# Substitutions at the interface of a nanobody with 8-oxo-dGTP diphosphatase

The target was a bacterial 8-oxo-dGTP diphosphatase, an enzyme that hydrolyses oxidized guanine nucleotides.

Target sequence: MITVTAAIIQNNGKVLAARRGPGRHMAGYWEFPGGKLEQNELPRECLKRELREELGISCRIDNFFCESIYQYDQVVIRLLAFLVTSNTRVCSLNDHDKLLWLLPHQLKRLRWAPADIPIMEKLLRMHGEPPL

Starting nanobody sequence: EVQLVESGGGLVKPGGSLRLSCAASGFTFSDASLAWFRQAPGKEREFVSAILSSGSTKYVDSVKGRFTISRDNAKNSLYLQMNSLRAEDTAVYYCAALPLEVEASPAKEYWGQGTLVTVSS

Backbone model:
């Protein structure tokens, strides 16, 4: 089983979604930014590191938001999502080829990576939106 | 000192049923996601089913409709009801605990020692 972190980055009621770039597994699918834990790394440490590496942002990792478990072939992904506050603007795109800031009701229009779907659906529920 | 103790394995004929149990201690059970994995002889350990702390369930396709995962937070226990058993279900079944500990060992998975299920005529 592989543990992965994800960030719910909010600004003015919008949430950041990122499209996986070419050459990545499931390229063209949308996800919340984050990445895999390294050995002996805490989830919040991992998420800070991944957001700096992928988007060039400095951030505060807030409350745990949601957990998802998804099976790809013979690997199981455990996804841990956190609320994130960023005081800096996105200044690089290293693993993603597109970013969108979306209101919660707009999130369901995207083609989400399967592990991210439960996280997106929780955001919809919290804002009174119907699931997919 | 997390402890997970599986029970309920045994020999059963094809089409039969078994109920596996996992007694847990040493962590806050209600905060953890829980899973069953299995390992057939000469094969890698594979995912069977999970039940999240939220109550959401997941199953590998080969067991959907035949196996039911459940948890009892009051008894610190995880269960797997296995119906319509097949020869390919023969394996050692492992209970796994996935505690969510804020700023503690988040990569840590806890495993039981396993219980043998044999499906044979």
């Amino acid at each position: 089983m592989i543990t992965v972190t994800a960030a719910i980055i909010q600004n003015n009621g919008k949430v950041l979604a990122a499209r996986r770039g070419p050459g990545r597994h499931m390229a063209g699918y949308w996800e919340f930014p984050g990445g895999k834990l390294e050995q002996n790394e805490l989830p919040r440490e991992c998420l800070k590191r991944e957001l700096r590496e992928e988007l060039g942002i400095s951030c505060r990792i807030d409350n745990f938001f949601c957990e998802s478990i998804y099976q790809y072939d013979q690997v199981v992904i455990r996804l841990l999502a956190f609320l994130v506050t960023s005081n800096t603007r996105v200044c690089s795109l290293n693993d993603h080829d597109k970013l969108l800031w979306l209101l919660p009701h707009q999130l369901k229009r995207l083609r989400w990576a399967p592990a991210d779907i439960p996280i997106m659906e929780k955001l919809l529920r919290m804002h009174g939106e119907p699931p997919l | 000192e997390v402890q997970l103790v599986e029970s309920g394995g045994g020999l059963v004929k094809p089409g039969g049923s078994l109920r596996l149990s996992c007694a847990a201690s040493g962590f806050t059970f209600s905060d953890a996601s829980l899973a069953w994995f299995r390992q057939a002889p000469g094969k890698e350990r594979e995912f069977v089913s999970a039940i999240l702390s939220s109550g959401s369930t997941k199953y590998v396709d080969s067991v959907k409709g035949r196996f039911t995962i459940s948890r009892d937070n009051a008894k610190n226990s995880l269960y797997l009801q296995m119906n319509s058993l097949r020869a390919e279900d023969t394996a050692v079944y492992y209970c796994a605990a996935l505690p969510l500990e804020v700023e503690a060992s988040p990569a840590k998975e806890y495993w039981g020692q396993g219980t043998l299920v044999t499906v044979s005529s």

The target site comprised strand residues (Thr3, Glu67, Ser68, Ile69, Gln71, Val76, Arg78, Leu80, Phe82), helical residues (Pro43, Arg44) and loop residues (Met1, Leu37, Asn40, Leu42, Phe64). Numbering is sequential along each chain and follows no antibody scheme.

Each variant was made by substituting binder residues in the incumbent, the best design up to that point. All structures and binding outcomes described here were computed rather than measured.

## 1. p.Pro106Val + p.Glu109Leu

In the binder's CDR3, Pro106 rested against target Leu42 and Glu109 against target Met1. The predicted affinity conferred by these substitutions trailed that of the incumbent. No reliable pose emerged, so the loss could not be traced to either position.

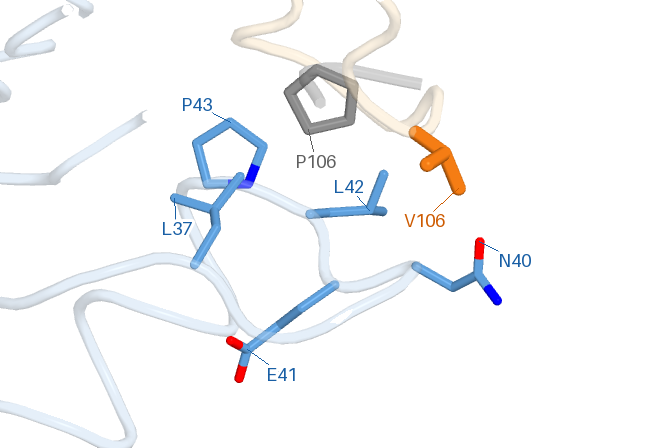
Close-up of p.Pro106Val laid onto the earlier pose, with the old side chain gray, the new one orange and target residues, including Asn40 and Leu42, blue. Dashes in these pictures mark polar contacts in a single prediction; a bond that most other predictions lack is treated as absent in the text.

## 2. p.Leu52Ile + p.Leu98Tyr + p.Leu100Asp

Leu52 in CDR2 contacted target Glu67 and Ile69. In CDR3, Leu98 lay against target Met1 and Arg78, with a backbone hydrogen bond to the latter, and Leu100 met target Phe64. The computed effect was highly unfavorable for binding. The pose was uncertain, although placing a carboxylate beside an aromatic ring may have contributed.

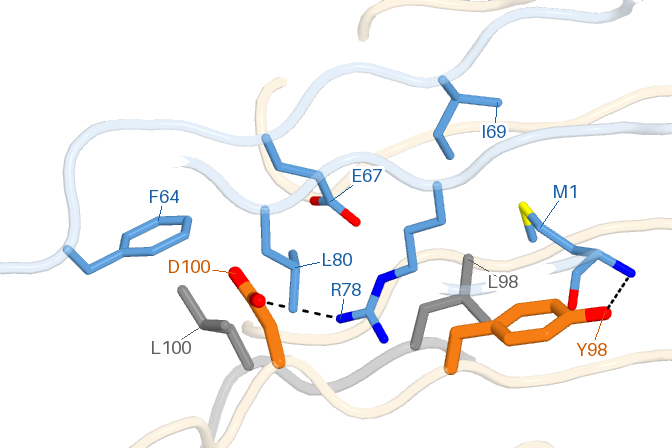
Substitutions p.Leu98Tyr + p.Leu100Asp, with target Met1, Phe64 and Arg78.

## 3. p.Leu52Thr + p.Pro99Trp + p.Ala107Ile

Binder Leu52 lay against target Glu67 and Ile69, while Pro99 and Ala107 in CDR3 only grazed target Arg78 and Leu37, respectively. The expected effect was much weaker binding. New contacts could not be assigned; reduced nonpolar surface at position 52 or a reshaped CDR3 were both possible causes.

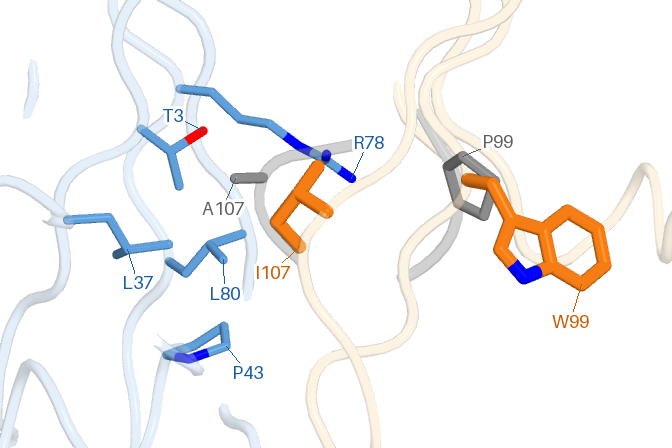
Substitutions p.Pro99Trp + p.Ala107Ile, with target Leu37, Pro43 and Arg78.

## 4. p.Pro106Lys

Binder Pro106, which rested on target Leu42, was replaced alone. The prediction was that binding remained about the same, and the incumbent was kept. Lysine made only marginal contact with Leu42, suggesting that close packing by the proline was dispensable.

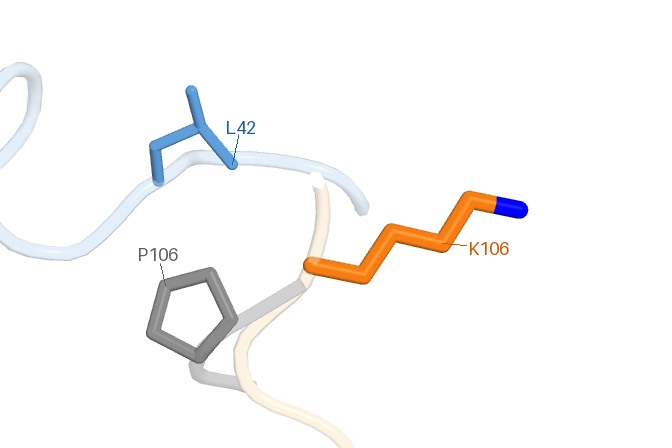
Substitution p.Pro106Lys and target Leu42, with the old binder laid onto the new pose.

## 5. p.Ser33Asp + p.Leu52Ile + p.Pro99Asp

Ser33 in CDR1 hydrogen-bonded to target Glu67, Leu52 contacted target Glu67 and Ile69, and Pro99 brushed target Arg78. In models of the complex, this variant bound far less favorably than the incumbent. Its placement was unresolved. Repulsion between binder Asp33 and target Glu67 was plausible, but was not tested separately.

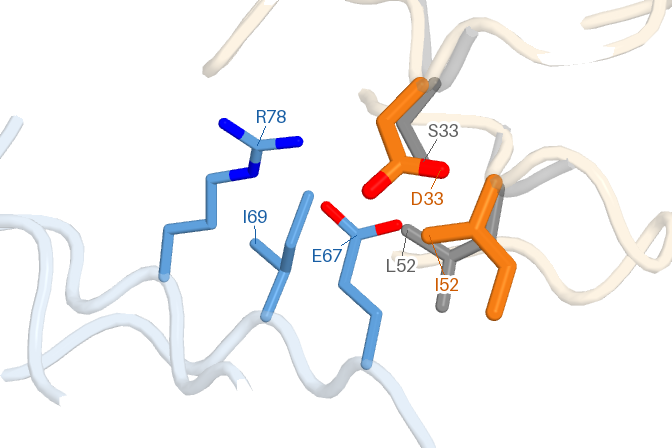
Substitutions p.Ser33Asp + p.Leu52Ile laid onto the earlier pose, with target Glu67, Ile69 and Arg78.

## 6. p.Glu103Asp + p.Ala104Phe + p.Ala107Leu

Within CDR3, Glu103 lay against target Arg44 and formed a salt bridge with it, Ala104 had no consistent partner, and Ala107 scarcely reached target Leu37. Compared with the incumbent, these substitutions produced tighter predicted binding, and all were carried forward.

Asp103 kept the salt bridge, Phe104 lightly touched target Leu42, and Leu107 settled against target Leu37 and Pro43. Leucine may have covered nonpolar surface beyond the reach of alanine, although the gain could be credited only to the combination.

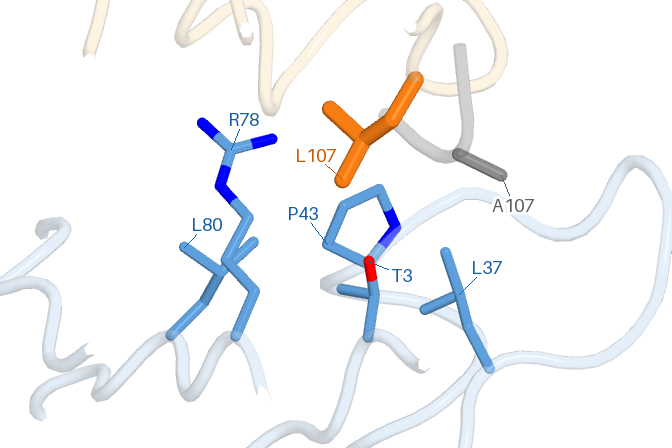
Substitution p.Ala107Leu, with target Leu37, Pro43 and Leu80.

## 7. p.Leu100Lys + p.Asp103Lys

Binder Leu100 contacted target Phe64, and Asp103 paired with target Arg44. The predicted affinity conferred by the lysines fell far below that of the incumbent. No dependable pose was obtained. Charging a hydrophobic contact and confronting arginine with another positive residue could each have been costly.

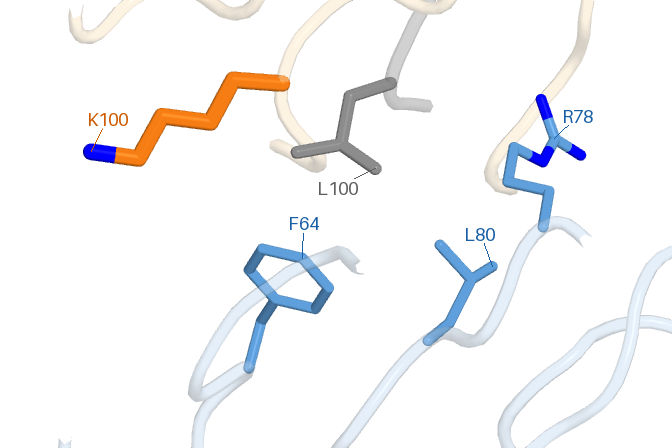
Substitution p.Leu100Lys, with target Phe64, Arg78 and Leu80.

## 8. p.Ser33Gln + p.Leu107Asn

Binder Ser33 hydrogen-bonded to target Glu67, while Leu107 covered target Leu37 and Pro43. The computed effect on binding was strongly unfavorable, and the geometry was uncertain. Glutamine may have been too long to reproduce the serine's bond, and asparagine too polar for the leucine's partners.

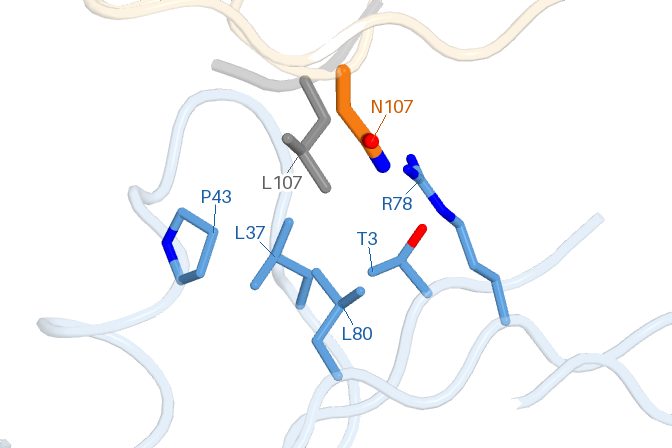
Substitution p.Leu107Asn laid onto the earlier pose, with target Leu37 and Pro43.

## 9. p.Leu52Met + p.Ser53Thr + p.Glu109Asp

In CDR2, Leu52 met target Glu67 and Ile69, whereas Ser53 had no stable contact; in CDR3, Glu109 met target Met1. Binding was expected to become much weaker. Without a trustworthy pose, contacts could not explain why such conservative substitutions were jointly so damaging.

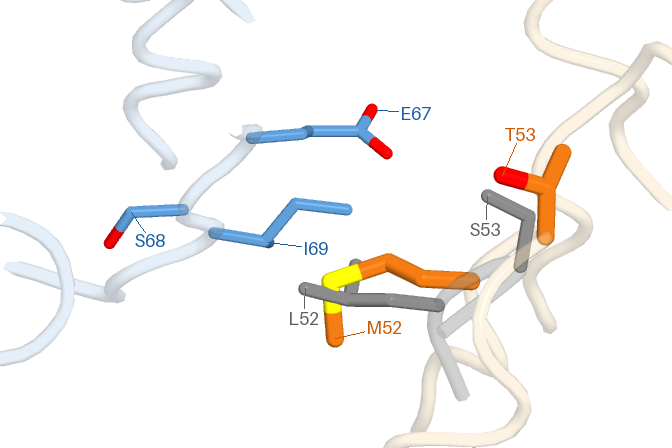
Substitutions p.Leu52Met + p.Ser53Thr, with target Glu67, Ser68 and Ile69.

## 10. p.Ser33Asn + p.Ser53Lys

Of these binder serines, only Ser33 engaged the target steadily, through its hydrogen bond to Glu67. The prediction was a sharp reduction in binding. The new contacts were undetermined. As in variants 5 and 8, the result fitted a preference for a small hydroxyl side chain at position 33, but the accompanying substitution confounded that inference.

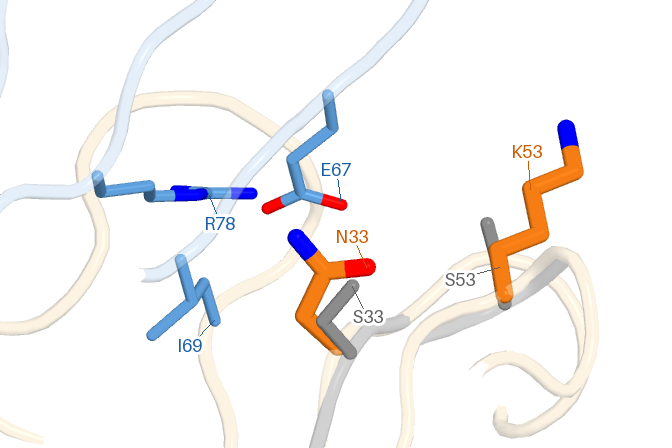
Substitutions p.Ser33Asn + p.Ser53Lys laid onto the earlier pose, with target Glu67, Ile69 and Arg78.

## 11. p.Glu109Arg

Binder Glu109 lay against target Met1. In the modelled complex, the arginine variant bound far less favorably than the incumbent, and it adopted no reliable pose. Position 109 alone was responsible, perhaps through charge reversal or added bulk, although the Met1 contact did not explain so large a loss.

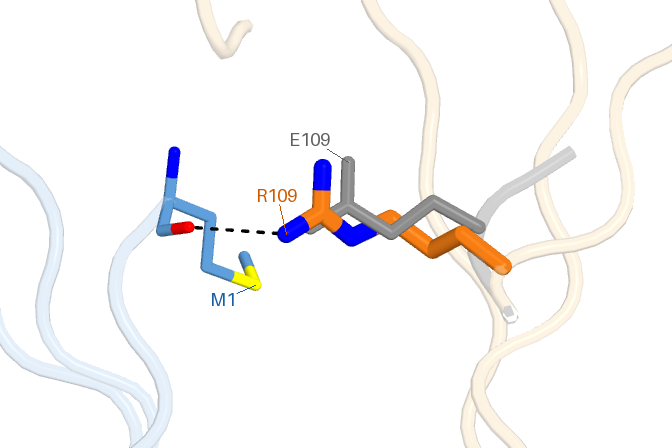
Substitution p.Glu109Arg, with target Met1.

## 12. p.Lys58Val + p.Ser105Glu

Lys58 in CDR2 only skimmed target Ile69 and Tyr70, as Ser105 in CDR3 did target Leu42. Relative to the incumbent, the pair produced tighter predicted binding, and both were retained.

Val58 packed against target Ile69, Glu105 stayed at the margin of target Leu42, and binder Glu109 loosened from target Met1. A compact, branched hydrocarbon probably suited the isoleucine better than a flexible, charged lysine, though a contribution from Glu105 could not be excluded.

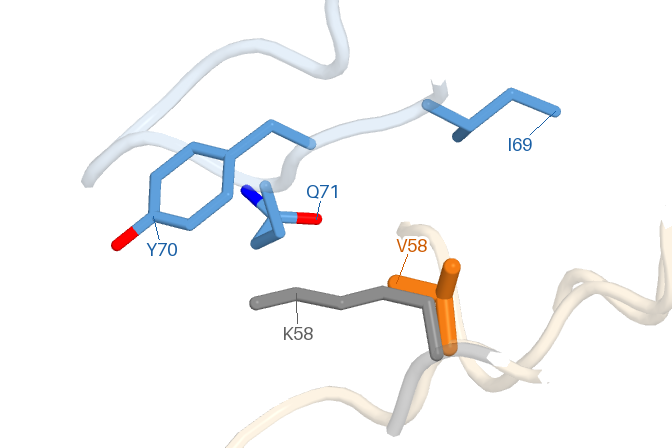
Substitution p.Lys58Val, with target Ile69, Tyr70 and Gln71.

## 13. p.Leu52Ile + p.Pro106Gln + p.Glu109Tyr

In the incumbent, Leu52 contacted target Glu67 and Ile69, Pro106 contacted target Asn40 and Leu42, and Glu109 grazed target Met1. The predicted affinity conferred by these substitutions trailed that of the incumbent by a wide margin.

Ile52 added target Ser68 to its partners and Tyr109 leaned on target Met1, but Gln106 only brushed target Leu42. Binder Val58 gained target Gln71 and Val76, while framework Val60 lost Gln71. Binder Leu98 left target Met1 and exchanged its backbone hydrogen bond to target Arg78 for packing. This rearrangement may have cost more than the new contacts supplied.

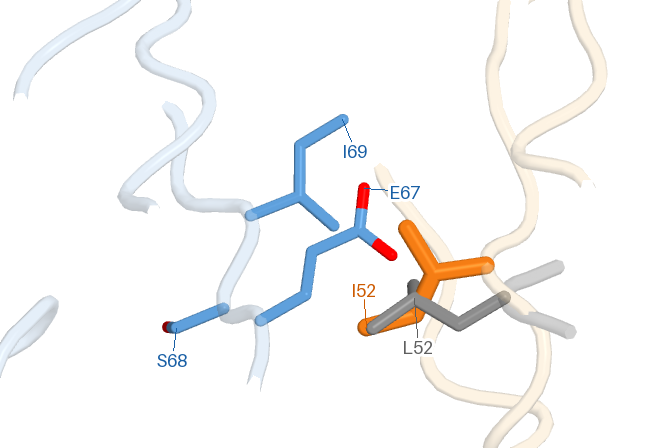
Substitution p.Leu52Ile, with target Glu67, Ser68 and Ile69.

## 14. p.Val58Thr + p.Leu98His

Binder Val58 rested on target Ile69, while Leu98 contacted target Met1 and made a backbone hydrogen bond to target Arg78. The computed effect was markedly unfavorable for binding.

Thr58 hydrogen-bonded to the backbone of target Ile69 in place of packing, and His98 preserved the leucine's contacts. Binder Leu107 regained packing against target Leu37, which had lapsed in the incumbent, but Pro99 lost a backbone hydrogen bond to target Arg78. That loss, or greater polarity at formerly hydrophobic positions, may have outweighed the gains.

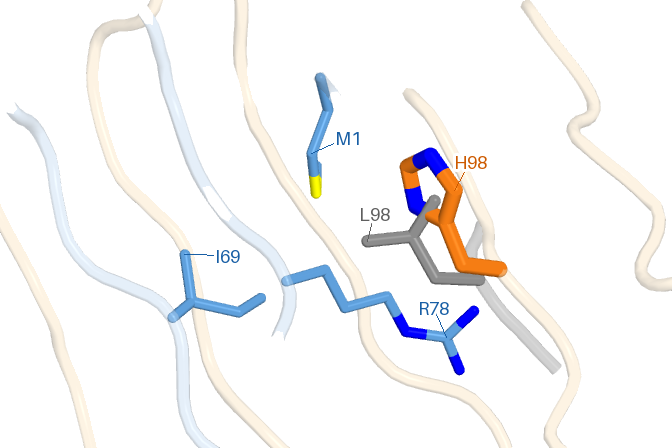
Substitution p.Leu98His, with target Met1, Ile69 and Arg78.

## 15. p.Val102Leu

Val102 in CDR3 lay against target Phe82. The expected effect of the substitution was stronger binding, and the variant became the incumbent. Leu102 reached both target Phe64 and Phe82; elsewhere, binder Leu107 recovered target Leu37 and Pro106 lost its packing against target Leu42. The longer aliphatic side chain probably helped by spanning the aromatic rings.

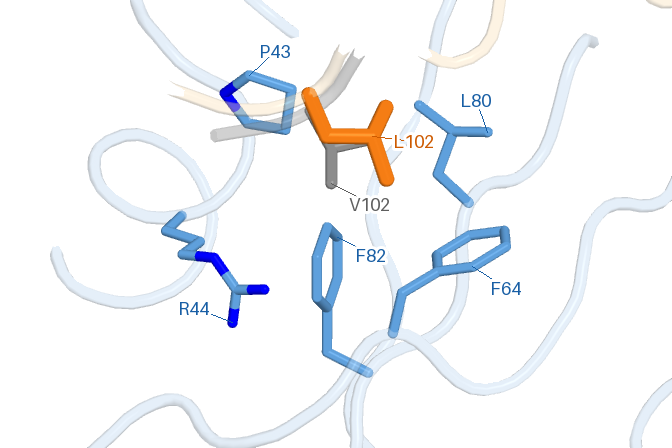
Substitution p.Val102Leu, with target Phe64, Leu80 and Phe82.

## The resulting design and the preferences of the site

Variant 15 was the best design overall, carrying p.Lys58Val + p.Val102Leu + p.Glu103Asp + p.Ala104Phe + p.Ser105Glu + p.Ala107Leu. Its predicted binding was far better than that of the starting nanobody, and its interface was modelled with confidence.

Final sequence: EVQLVESGGGLVKPGGSLRLSCAASGFTFSDASLAWFRQAPGKEREFVSAILSSGSTVYVDSVKGRFTISRDNAKNSLYLQMNSLRAEDTAVYYCAALPLELDFEPLKEYWGQGTLVTVSS

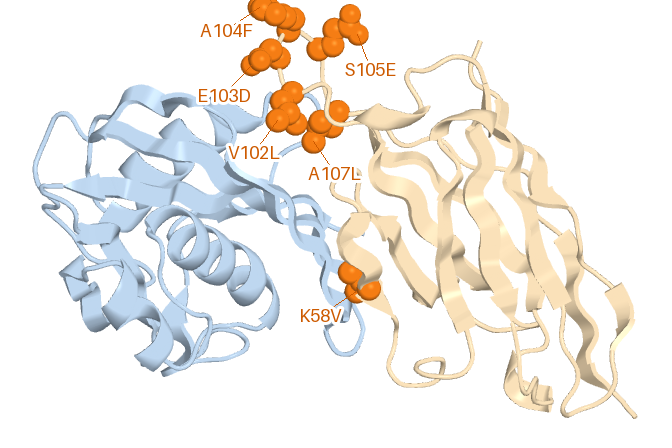
The final complex, with the target pale blue, the binder pale orange and side chains that differ from the start as orange spheres.

The predictions favored hydrophobic coverage of the site. Binder Phe47, Ala50, Leu52 and Val58 gathered around target Ile69, with framework Phe47 also reaching target Gln71 and Val76. In CDR3, Leu98 met target Met1, Leu100 met target Phe64, Leu102 spanned target Phe64 and Phe82, and Leu107 covered target Leu37 and Pro43. Only at position 102 was a benefit isolated.

The favored polar arrangement placed binder Ser33 opposite target Glu67 and an acidic residue at binder position 103 opposite target Arg44, with backbone hydrogen bonds from binder Leu98 and Pro99 to target Arg78. Binder position 106 tolerated lysine, whereas every variant replacing Glu109 fared worse.

The predictions disfavored arginine at binder position 109 and, on the evidence of combined substitutions only, replacement of Ser33, Leu52 or Pro99, charge reversal at 103, and polar side chains at 58, 98, 100 or 107. Overall, they favored extending aliphatic contacts onto nearby nonpolar target surface while preserving the existing hydrogen bonds and salt bridge.